The target is a lysozyme inhibitor from Morganellaceae.

Target sequence: MRFLNELKEIIFITLISSNTFASNQMFFHCTTKDGVISVYSIDDELMLTMKKNDSIVINYSSSLSKNSNFKYSYYSRFNTEYYRVTYSSGDANYSLYKNIEGENNDGGLQVTHLTNNKEYQYECIKTQTDKLDDLLNILECDKGSALGCID

Starting minibinder sequence: MNPEQRPAVLDAIGLIFRLRSPKRTVSREELKKALPRFKRALRRVKEPYGALELRKAIREIYRRL

Computed backbone of the complex, before any changes:
Amino acid sequence: MRFLNELKEIIFITLISSNTFASNQMFFHCTTKDGVISVYSIDDELMLTMKKNDSIVINYSSSLSKNSNFKYSYYSRFNTEYYRVTYSSGDANYSLYKNIEGENNDGGLQVTHLTNNKEYQYECIKTQTDKLDDLLNILECDKGSALGCID
Amino acid sequence: MNPEQRPAVLDAIGLIFRLRSPKRTVSREELKKALPRFKRALRRVKEPYGALELRKAIREIYRRL
């Protein structure tokens, strides 16, 4: 077997597979006391899931690009940064958050039910992946948010 | 958003998250100082999202005082 040719083919296939799945990546992955939160892309779709005891209890997706149900908001001043990526359904808002205040870095998922304004907060106890700032370069801003936009 | 009231709205947002976090503590003195500030801001804020956050923060404070 021609080892150098096999290596070139493996590298080429890996690069092609990476290019084919250029938008395939994990943006957020954390463990909470109530389950595992994942935010990832497959092609042009951004997925938000929460898995609890082998069951998917939250499962939403929308385009990464134009007319997405996902929008970001962001606020920064000295010693404080607030990131939000919110999926809006007709009945609830699902907000991924990262709150940096001094040395503290808290993250998780807040769910707001729009019919009764009840809110649930699922805070991360272990964060394996946090690339929410990358989504700020892709998603549209929620201009009505109190946090505001970059720029 | 009204720039004069925006700092109070943002502080209310941060306070709500801290009050709900098992890893954070907020002293009663901080709550006592925040309450009148948020109530004053609520009377002046015009944007509905800002008003909602202020009302939520005030409710959270009353539940703990």

All structures and binding effects described here come from computation rather than experiment.

What happens when the binder takes the replacements Arg18→Asn and Lys56→Tyr?

Computed binding goes down sharply. In the starting binder, Arg18 on helix 1 forms a salt bridge with the target's Glu101, and Lys56 on helix 3 forms one with its Glu119. The variant cannot be placed reliably on the target. Losing positive charge opposite these glutamates is a plausible cause, and the starting design remains the parent sequence.

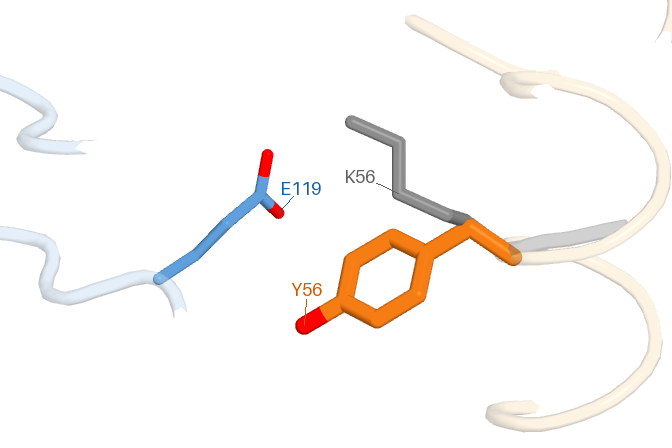
Lys56→Tyr near target Glu119, with the variant laid onto the parent's pose, the old side chain in gray, the new in orange and the target's residue in blue. Throughout, dashed lines are the polar contacts of just the one model drawn; the text follows the consensus of the predictions, so the two can differ.

How does the binder fare with Leu10→Ala and Ile16→Arg?

This pair on helix 1 is predicted to boost binding greatly. Leu10 lies against the target's Tyr75 and Leu147, whereas the smaller alanine meets Tyr75 and Tyr82, and binder Ile13 takes up the contact with Leu147. Ile16 has no lasting partner, but arginine there forms a salt bridge with target Glu119. A closer fit, the added charge pair or both could account for the gain. This variant becomes the parent sequence.

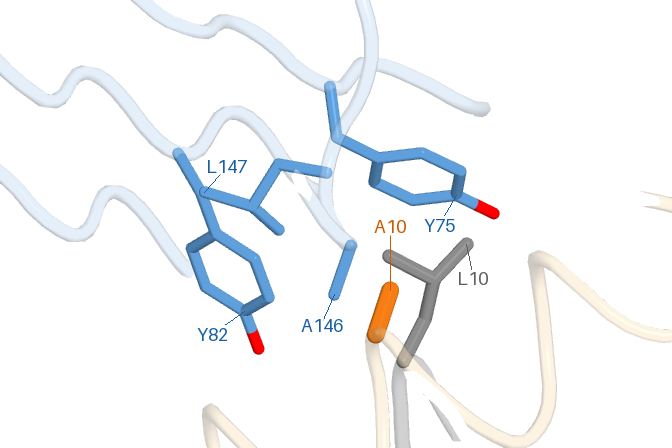
Leu10→Ala among the target's Tyr75, Tyr82, Ala146 and Leu147.

What do Arg18→Tyr and Glu47→Asp do?

They are predicted to diminish binding severely, and neither is kept. Tyrosine cannot reproduce the salt bridge from binder Arg18 to target Glu101. Glu47, in a binder loop, only grazes target Gly144, and aspartate preserves its charge. Position 18 is therefore the likelier cause, although the modelled complex is too uncertain to show new contacts.

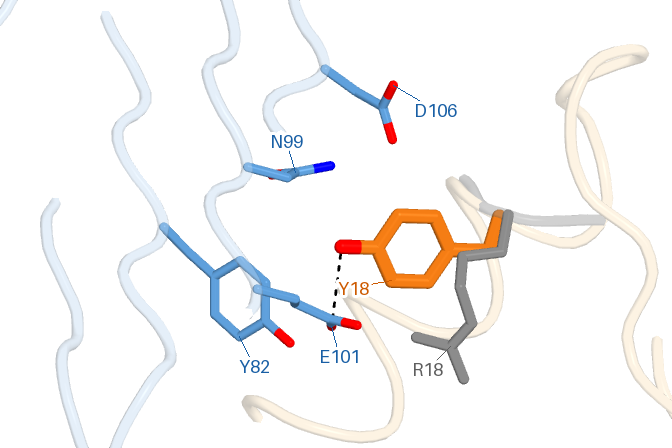
Arg18→Tyr with the target's Tyr82, Asn99, Glu101 and Asp106.

What follows from Arg16→Lys together with Arg20→His?

Computed binding holds about level, and the parent sequence stays. Lysine maintains the salt bridge from position 16 to target Glu119, as its positive charge allows. A helical turn away, histidine gives up Arg20's bridge to that glutamate and only brushes target Gln121, suggesting that this bridge is dispensable.

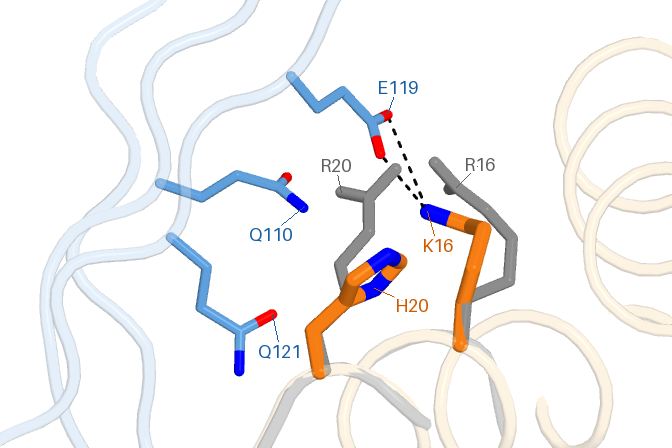
Arg16→Lys and Arg20→His beside the target's Gln110, Glu119 and Gln121.

How do Phe17→Tyr and Tyr49→Ala affect the binder?

Computed binding goes up. The ring at position 17 still rests against the target's Tyr97 and Gln110, and although it loses its packing with Arg84 and Gln121, it gains a hydrogen bond to Gln110. On helix 3, Tyr49 only skims target Gly144 and Ala146, while alanine settles against Ala146. Either the added hydroxyl or the smaller side chain may help, and both replacements enter the parent sequence.

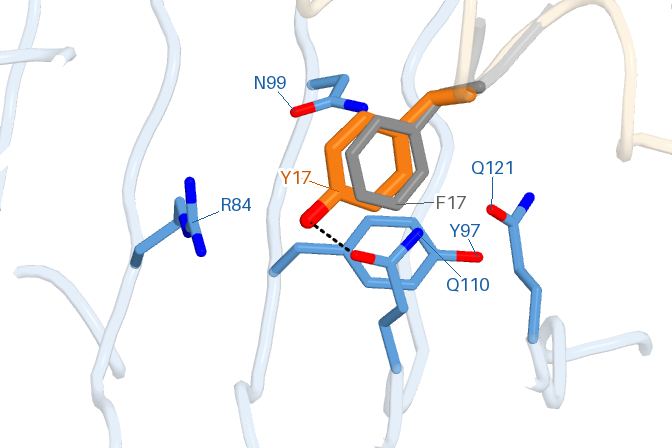
Phe17→Tyr among the target's Arg84, Tyr97, Asn99, Gln110 and Gln121.

What about Met1→Tyr and Ser21→Tyr, both in binder loops?

The variant is predicted to diminish binding and is set aside. Met1 sits against target Ala146, but tyrosine there finds no stable contact. At position 21, serine's hydrogen bond to target Glu123 gives way to a ring lying against Asp106 and Glu123. Nearby, binder Arg24 loses its salt bridge to target Glu101, so the added bulk may disturb the loop's charge pairing.

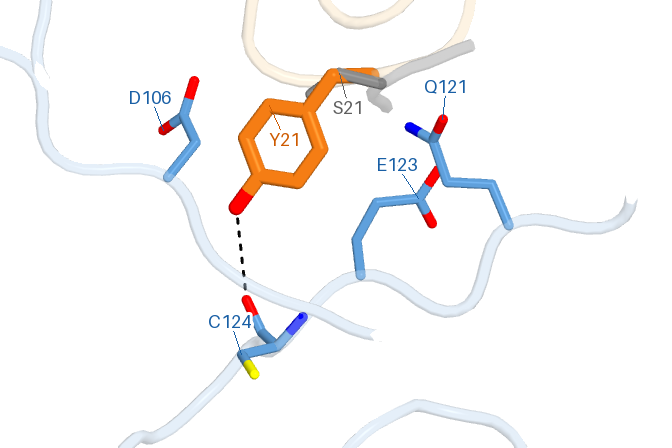
Ser21→Tyr with the target's Asp106, Gln121, Glu123 and Cys124.

Where do Val9→Trp and Arg20→Leu take the design?

Predicted binding goes down steeply, so the parent sequence stands. Tryptophan retains valine's contact with target Ala146 and also reaches Tyr75, while binder Arg6 leaves the target's Tyr75 and Leu147 for Phe78 and Thr80. Leucine keeps Arg20's contact with target Gln121 but loses the bridge to Glu119. Since histidine at position 20 sheds that bridge without evident cost, crowding by tryptophan is a reasonable suspect, though leucine may contribute.

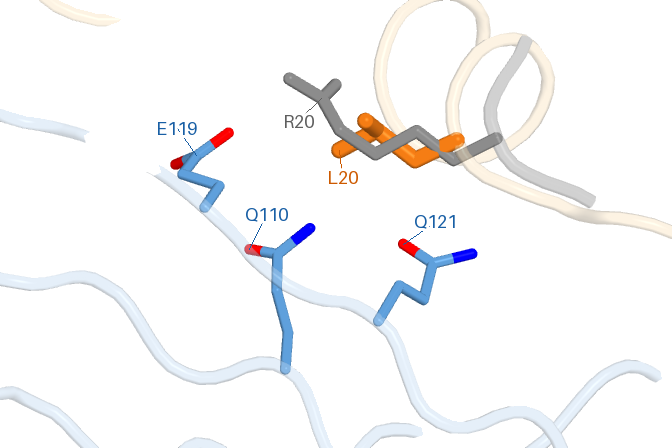
Arg20→Leu near the target's Gln110, Glu119 and Gln121.

What is the effect of Arg24→Ile with Lys56→Met?

Together they are expected to diminish binding greatly, and they are not carried forward. From its loop, binder Arg24 forms salt bridges with the target's Glu101 and Asp106 and leans on Asn104, whereas isoleucine hardly reaches Asp106. Methionine touches target Glu119 without lysine's charge pairing. Hydrophobic side chains seem poor substitutes opposite these acidic residues.

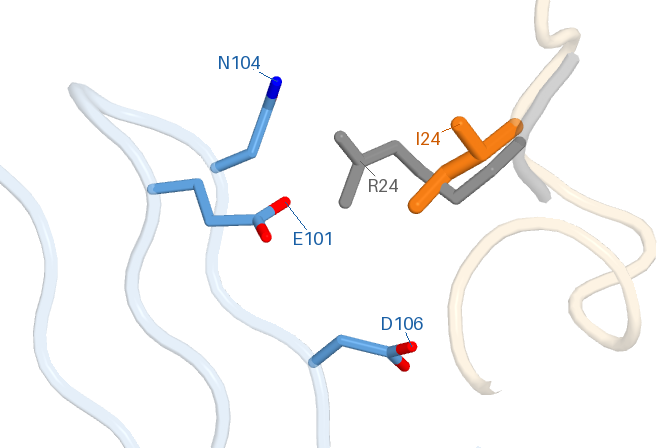
Arg24→Ile facing the target's Glu101, Asn104 and Asp106.

How does a variant with Arg20→His and Pro22→His compare?

Predicted binding is essentially unchanged, and the parent sequence is retained. Histidine at position 20 again forfeits the salt bridge to target Glu119. In the binder loop, Pro22 rests against target Glu123, while histidine hydrogen bonds to that residue and touches target Lys33. Both positions may be tolerant, or a gain at one may offset a loss at the other.

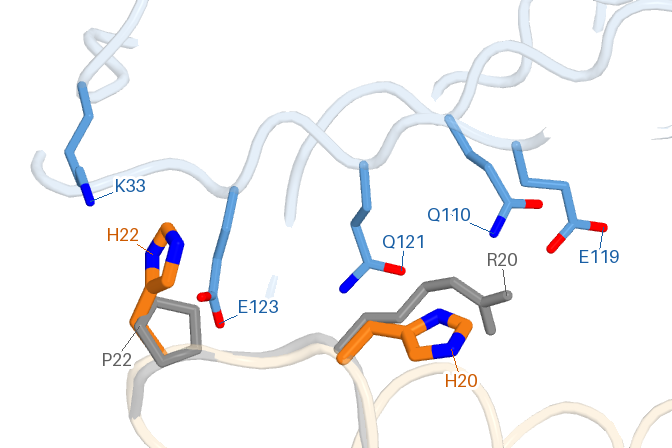
Arg20→His and Pro22→His with the target's Lys33, Gln110, Glu119, Gln121 and Glu123.

What comes of Tyr17→Arg and Glu53→Arg?

Computed binding falls far below that of the parent sequence, which stays in place. Arginine removes the ring that binder Tyr17 sets against the target's Tyr97 and Gln110, and it may bring positive charge close to target Arg84. Glu53 on helix 3 has only a glancing contact with target Ala146. No dependable arrangement emerges for the variant, so these explanations are tentative.

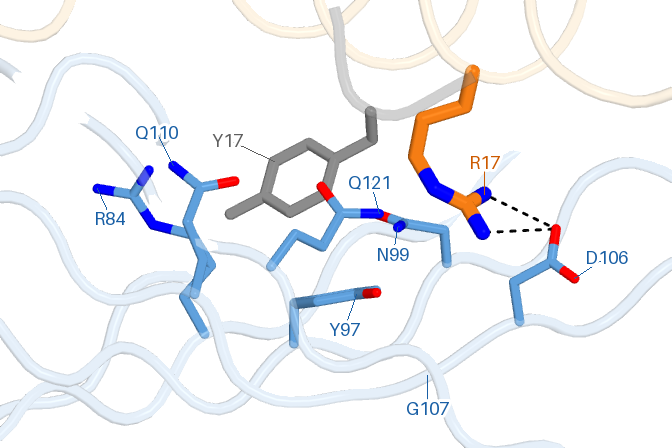
Tyr17→Arg amid target residues including Arg84, Tyr97, Asn99, Gln110 and Gln121.

And if the replacements are Gly14→Leu and Arg59→Glu?

Computed binding goes down, and the variant is dropped. Gly14 on helix 1 makes scant contact with the target's Tyr82 and Glu101. Leucine presses against Tyr82 and Asn99, but the salt bridge between binder Arg18 and target Glu101 disappears. Position 59 on helix 3 has no persistent target contact in either form. The new packing may thus cost a more useful charge pair.

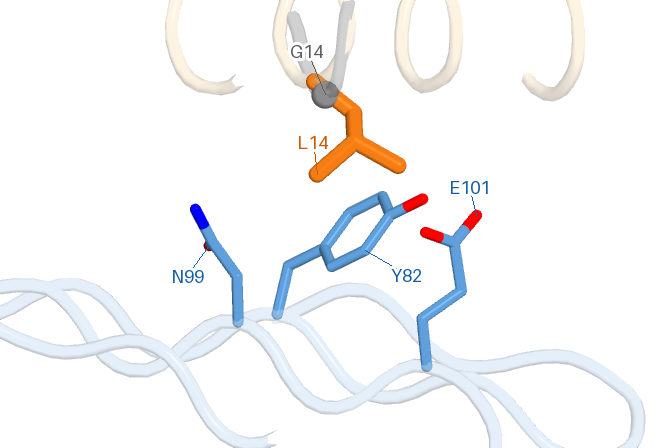
Gly14→Leu beside the target's Tyr82, Asn99 and Glu101.

How does the binder respond to Tyr17→Lys and Arg24→Lys?

These replacements are predicted to diminish binding sharply and are not adopted. Lysine lacks the ring that Tyr17 offers the target's Tyr97 and Gln110. At position 24 it keeps the charge but lacks arginine's broad guanidinium group, which suits spanning target Glu101 and Asp106. Either loss could matter, and the variant's placement is too doubtful to tell them apart.

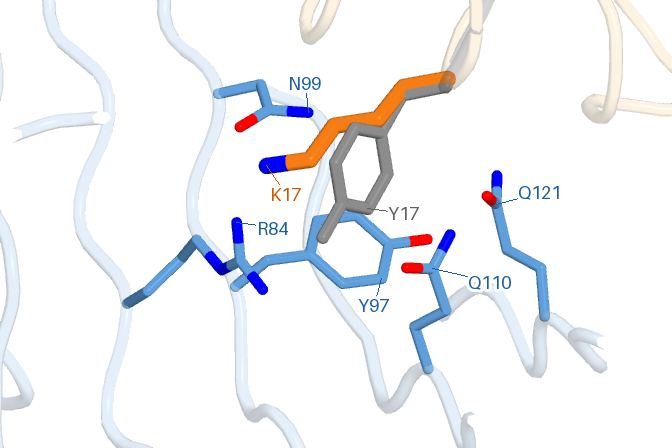
Tyr17→Lys, laid onto the parent's pose, with the target's Arg84, Tyr97, Asn99, Gln110 and Gln121.

What happens with Arg16→Tyr and Arg24→Leu?

Modelled binding goes down a long way, leaving the parent sequence as it is. Tyrosine still meets target Glu119, but through a hydrogen bond and packing in place of a salt bridge, and binder Arg20 loses its bridge there too. Leucine touches target Asp106 without Arg24's bridges to it and Glu101. Contact alone apparently does not make up for complementary charge.

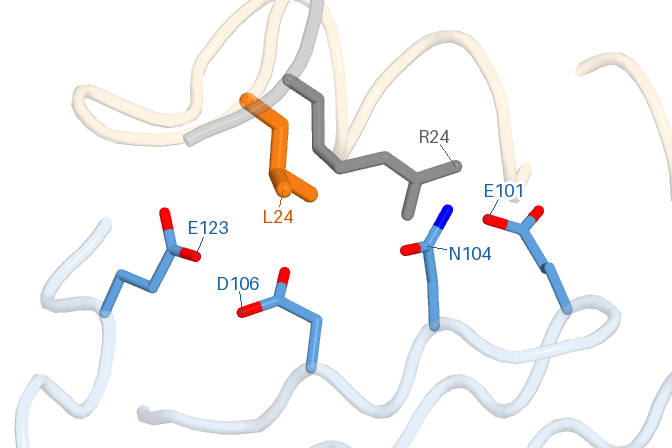
Arg24→Leu near the target's Glu101, Asn104, Asp106 and Glu123.

What do Ile13→Ser and Lys23→Arg bring?

Computed binding stays about the same, and neither replacement is taken up. On helix 1, serine trades isoleucine's hydrophobic contacts with the target's Ala146 and Leu147 for a hydrogen bond to its Arg84. In the loop, arginine preserves lysine's salt bridge to target Glu123. The result is consistent with an even trade alongside a conservative swap.

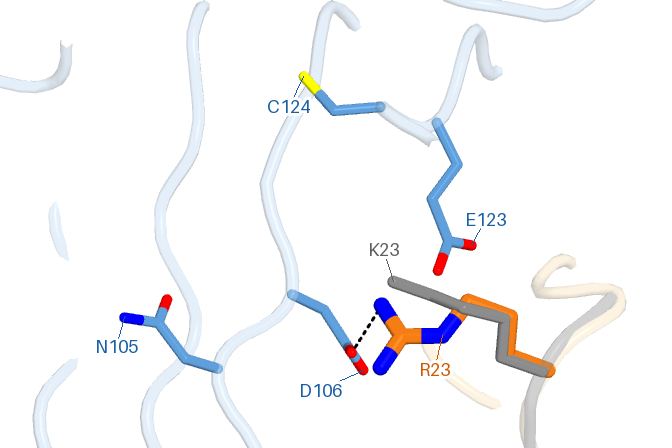
Lys23→Arg with the target's Asn105, Asp106, Glu123 and Cys124.

How do Arg16→Tyr and Arg18→Asn behave in combination?

They are predicted to diminish binding heavily, so the parent sequence is kept. The arginines pair with the target's Glu119 and Glu101, respectively, while neither new side chain holds a lasting contact. The binder shifts on the target, and its Arg20 lets go of target Glu119 and Gln121. This suggests that the charge pairs help position helix 1.

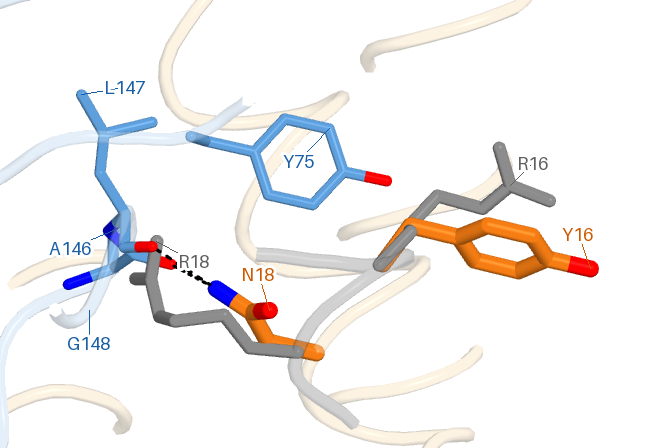
Arg16→Tyr and Arg18→Asn, with the parent binder laid onto the new pose and the target's Tyr75, Ala146, Leu147 and Gly148 drawn.

What results from Asp11→Gln and Arg18→Val?

Computed binding goes down markedly, and the variant is discarded. Asp11 on helix 1 forms a salt bridge with target Arg77, whereas glutamine merely grazes Tyr82. Valine, short and uncharged, reduces Arg18's bridge with target Glu101 to a faint touch. Binder Tyr17 also loses its hydrogen bond to target Gln110, so the disturbance seems to spread beyond the replaced residues.

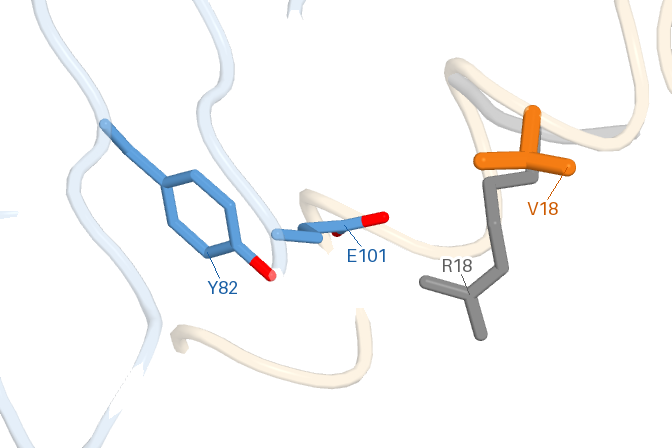
Arg18→Val opposite the target's Tyr82 and Glu101.

What if the binder carries Arg6→Phe and Gly14→Trp?

A large drop in binding is predicted, and the parent sequence remains. Early in helix 1, Arg6 lies along target Tyr75 and donates a hydrogen bond to the backbone of target Leu147, which phenylalanine's side chain cannot do. Tryptophan may crowd the space near target Tyr82 and Glu101 that glycine leaves open. Without a trustworthy model of this complex, neither idea can be checked.

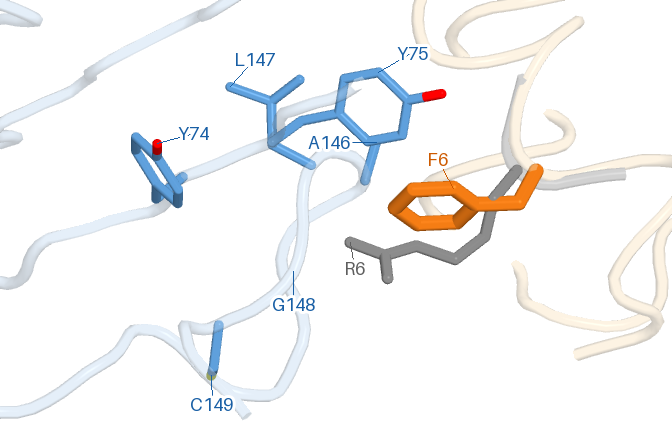
Arg6→Phe, laid onto the parent's pose, near target residues including Tyr74, Tyr75, Ala146 and Leu147.

How does the design do with Tyr17→Phe and Arg24→His?

Computed binding goes down strongly, and the pair is not retained. Phenylalanine keeps a ring against the target's Tyr97 and Gln110 but has no hydroxyl for hydrogen bonding. Histidine, shorter than arginine and mostly neutral, touches target Asp106 without bridging to it or Glu101. Phenylalanine serves in earlier parent sequences, which points to position 24 for much of the loss without proving it.

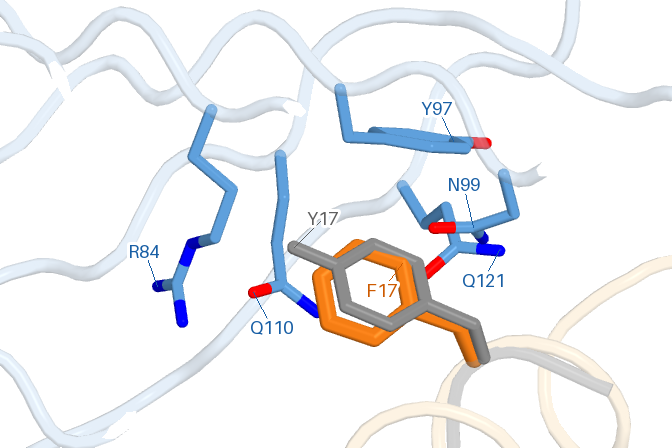
Tyr17→Phe among the target's Arg84, Tyr97, Asn99, Gln110 and Gln121.

What is the outcome of Arg24→Ser with Gly50→Ala?

The variant is predicted to diminish binding and does not replace the parent sequence. Serine keeps none of Arg24's contacts with the target's Glu101, Asn104 and Asp106. Position 50 on helix 3 only brushes target Ala146 with either residue, so the lost salt bridges are the likelier cause. The drop is milder than in other variants at position 24, but their accompanying replacements differ.

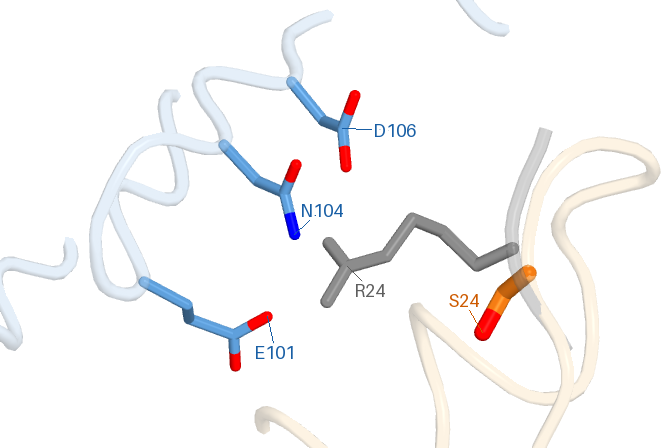
Arg24→Ser facing the target's Glu101, Asn104 and Asp106.

Which design comes out best overall?

It is the starting binder with Leu10→Ala, Ile16→Arg, Phe17→Tyr and Tyr49→Ala. Its computed binding is far above that of the start, and its interface is modelled with confidence.

Final sequence: MNPEQRPAVADAIGLRYRLRSPKRTVSREELKKALPRFKRALRRVKEPAGALELRKAIREIYRRL

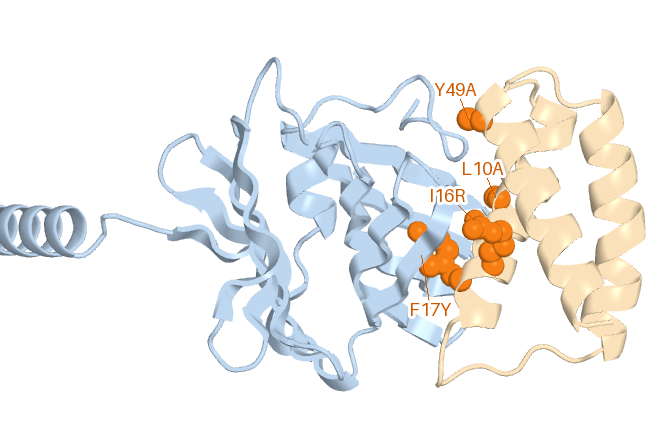
The whole final complex, with the target in pale blue, the binder in pale orange and the side chains that differ from the start as orange spheres.

What does this target want from a binder?

The predictions favor a helix and adjoining loop that present positive charge to the acidic residues of the target's strands. Binder Arg18 pairs with target Glu101, and binder Arg24 with Glu101 and Asp106. Every variant that replaces either arginine has lower computed binding, though always with another replacement alongside. Binder positions 16 and 23 appear to accept arginine or lysine, facing target Glu119 and Glu123 respectively, while binder Asp11 supplies the opposite charge for target Arg77.

They also favor an aromatic ring at binder position 17 against the target's Tyr97 and Gln110, with tyrosine adding a hydrogen bond. The best design has small residues at positions 10 and 14 near target Tyr82 and at 49 near target Ala146, and its Arg6 holds the target's Tyr75 and Leu147 backbone. Binder positions 13, 20 and 22 show some latitude.

The predictions argue against neutral side chains at binder positions 16, 18 and 24, a positive charge in place of the ring at 17, and added bulk at 9, 14 or 21, where new contacts can come at the expense of those made by neighboring arginines.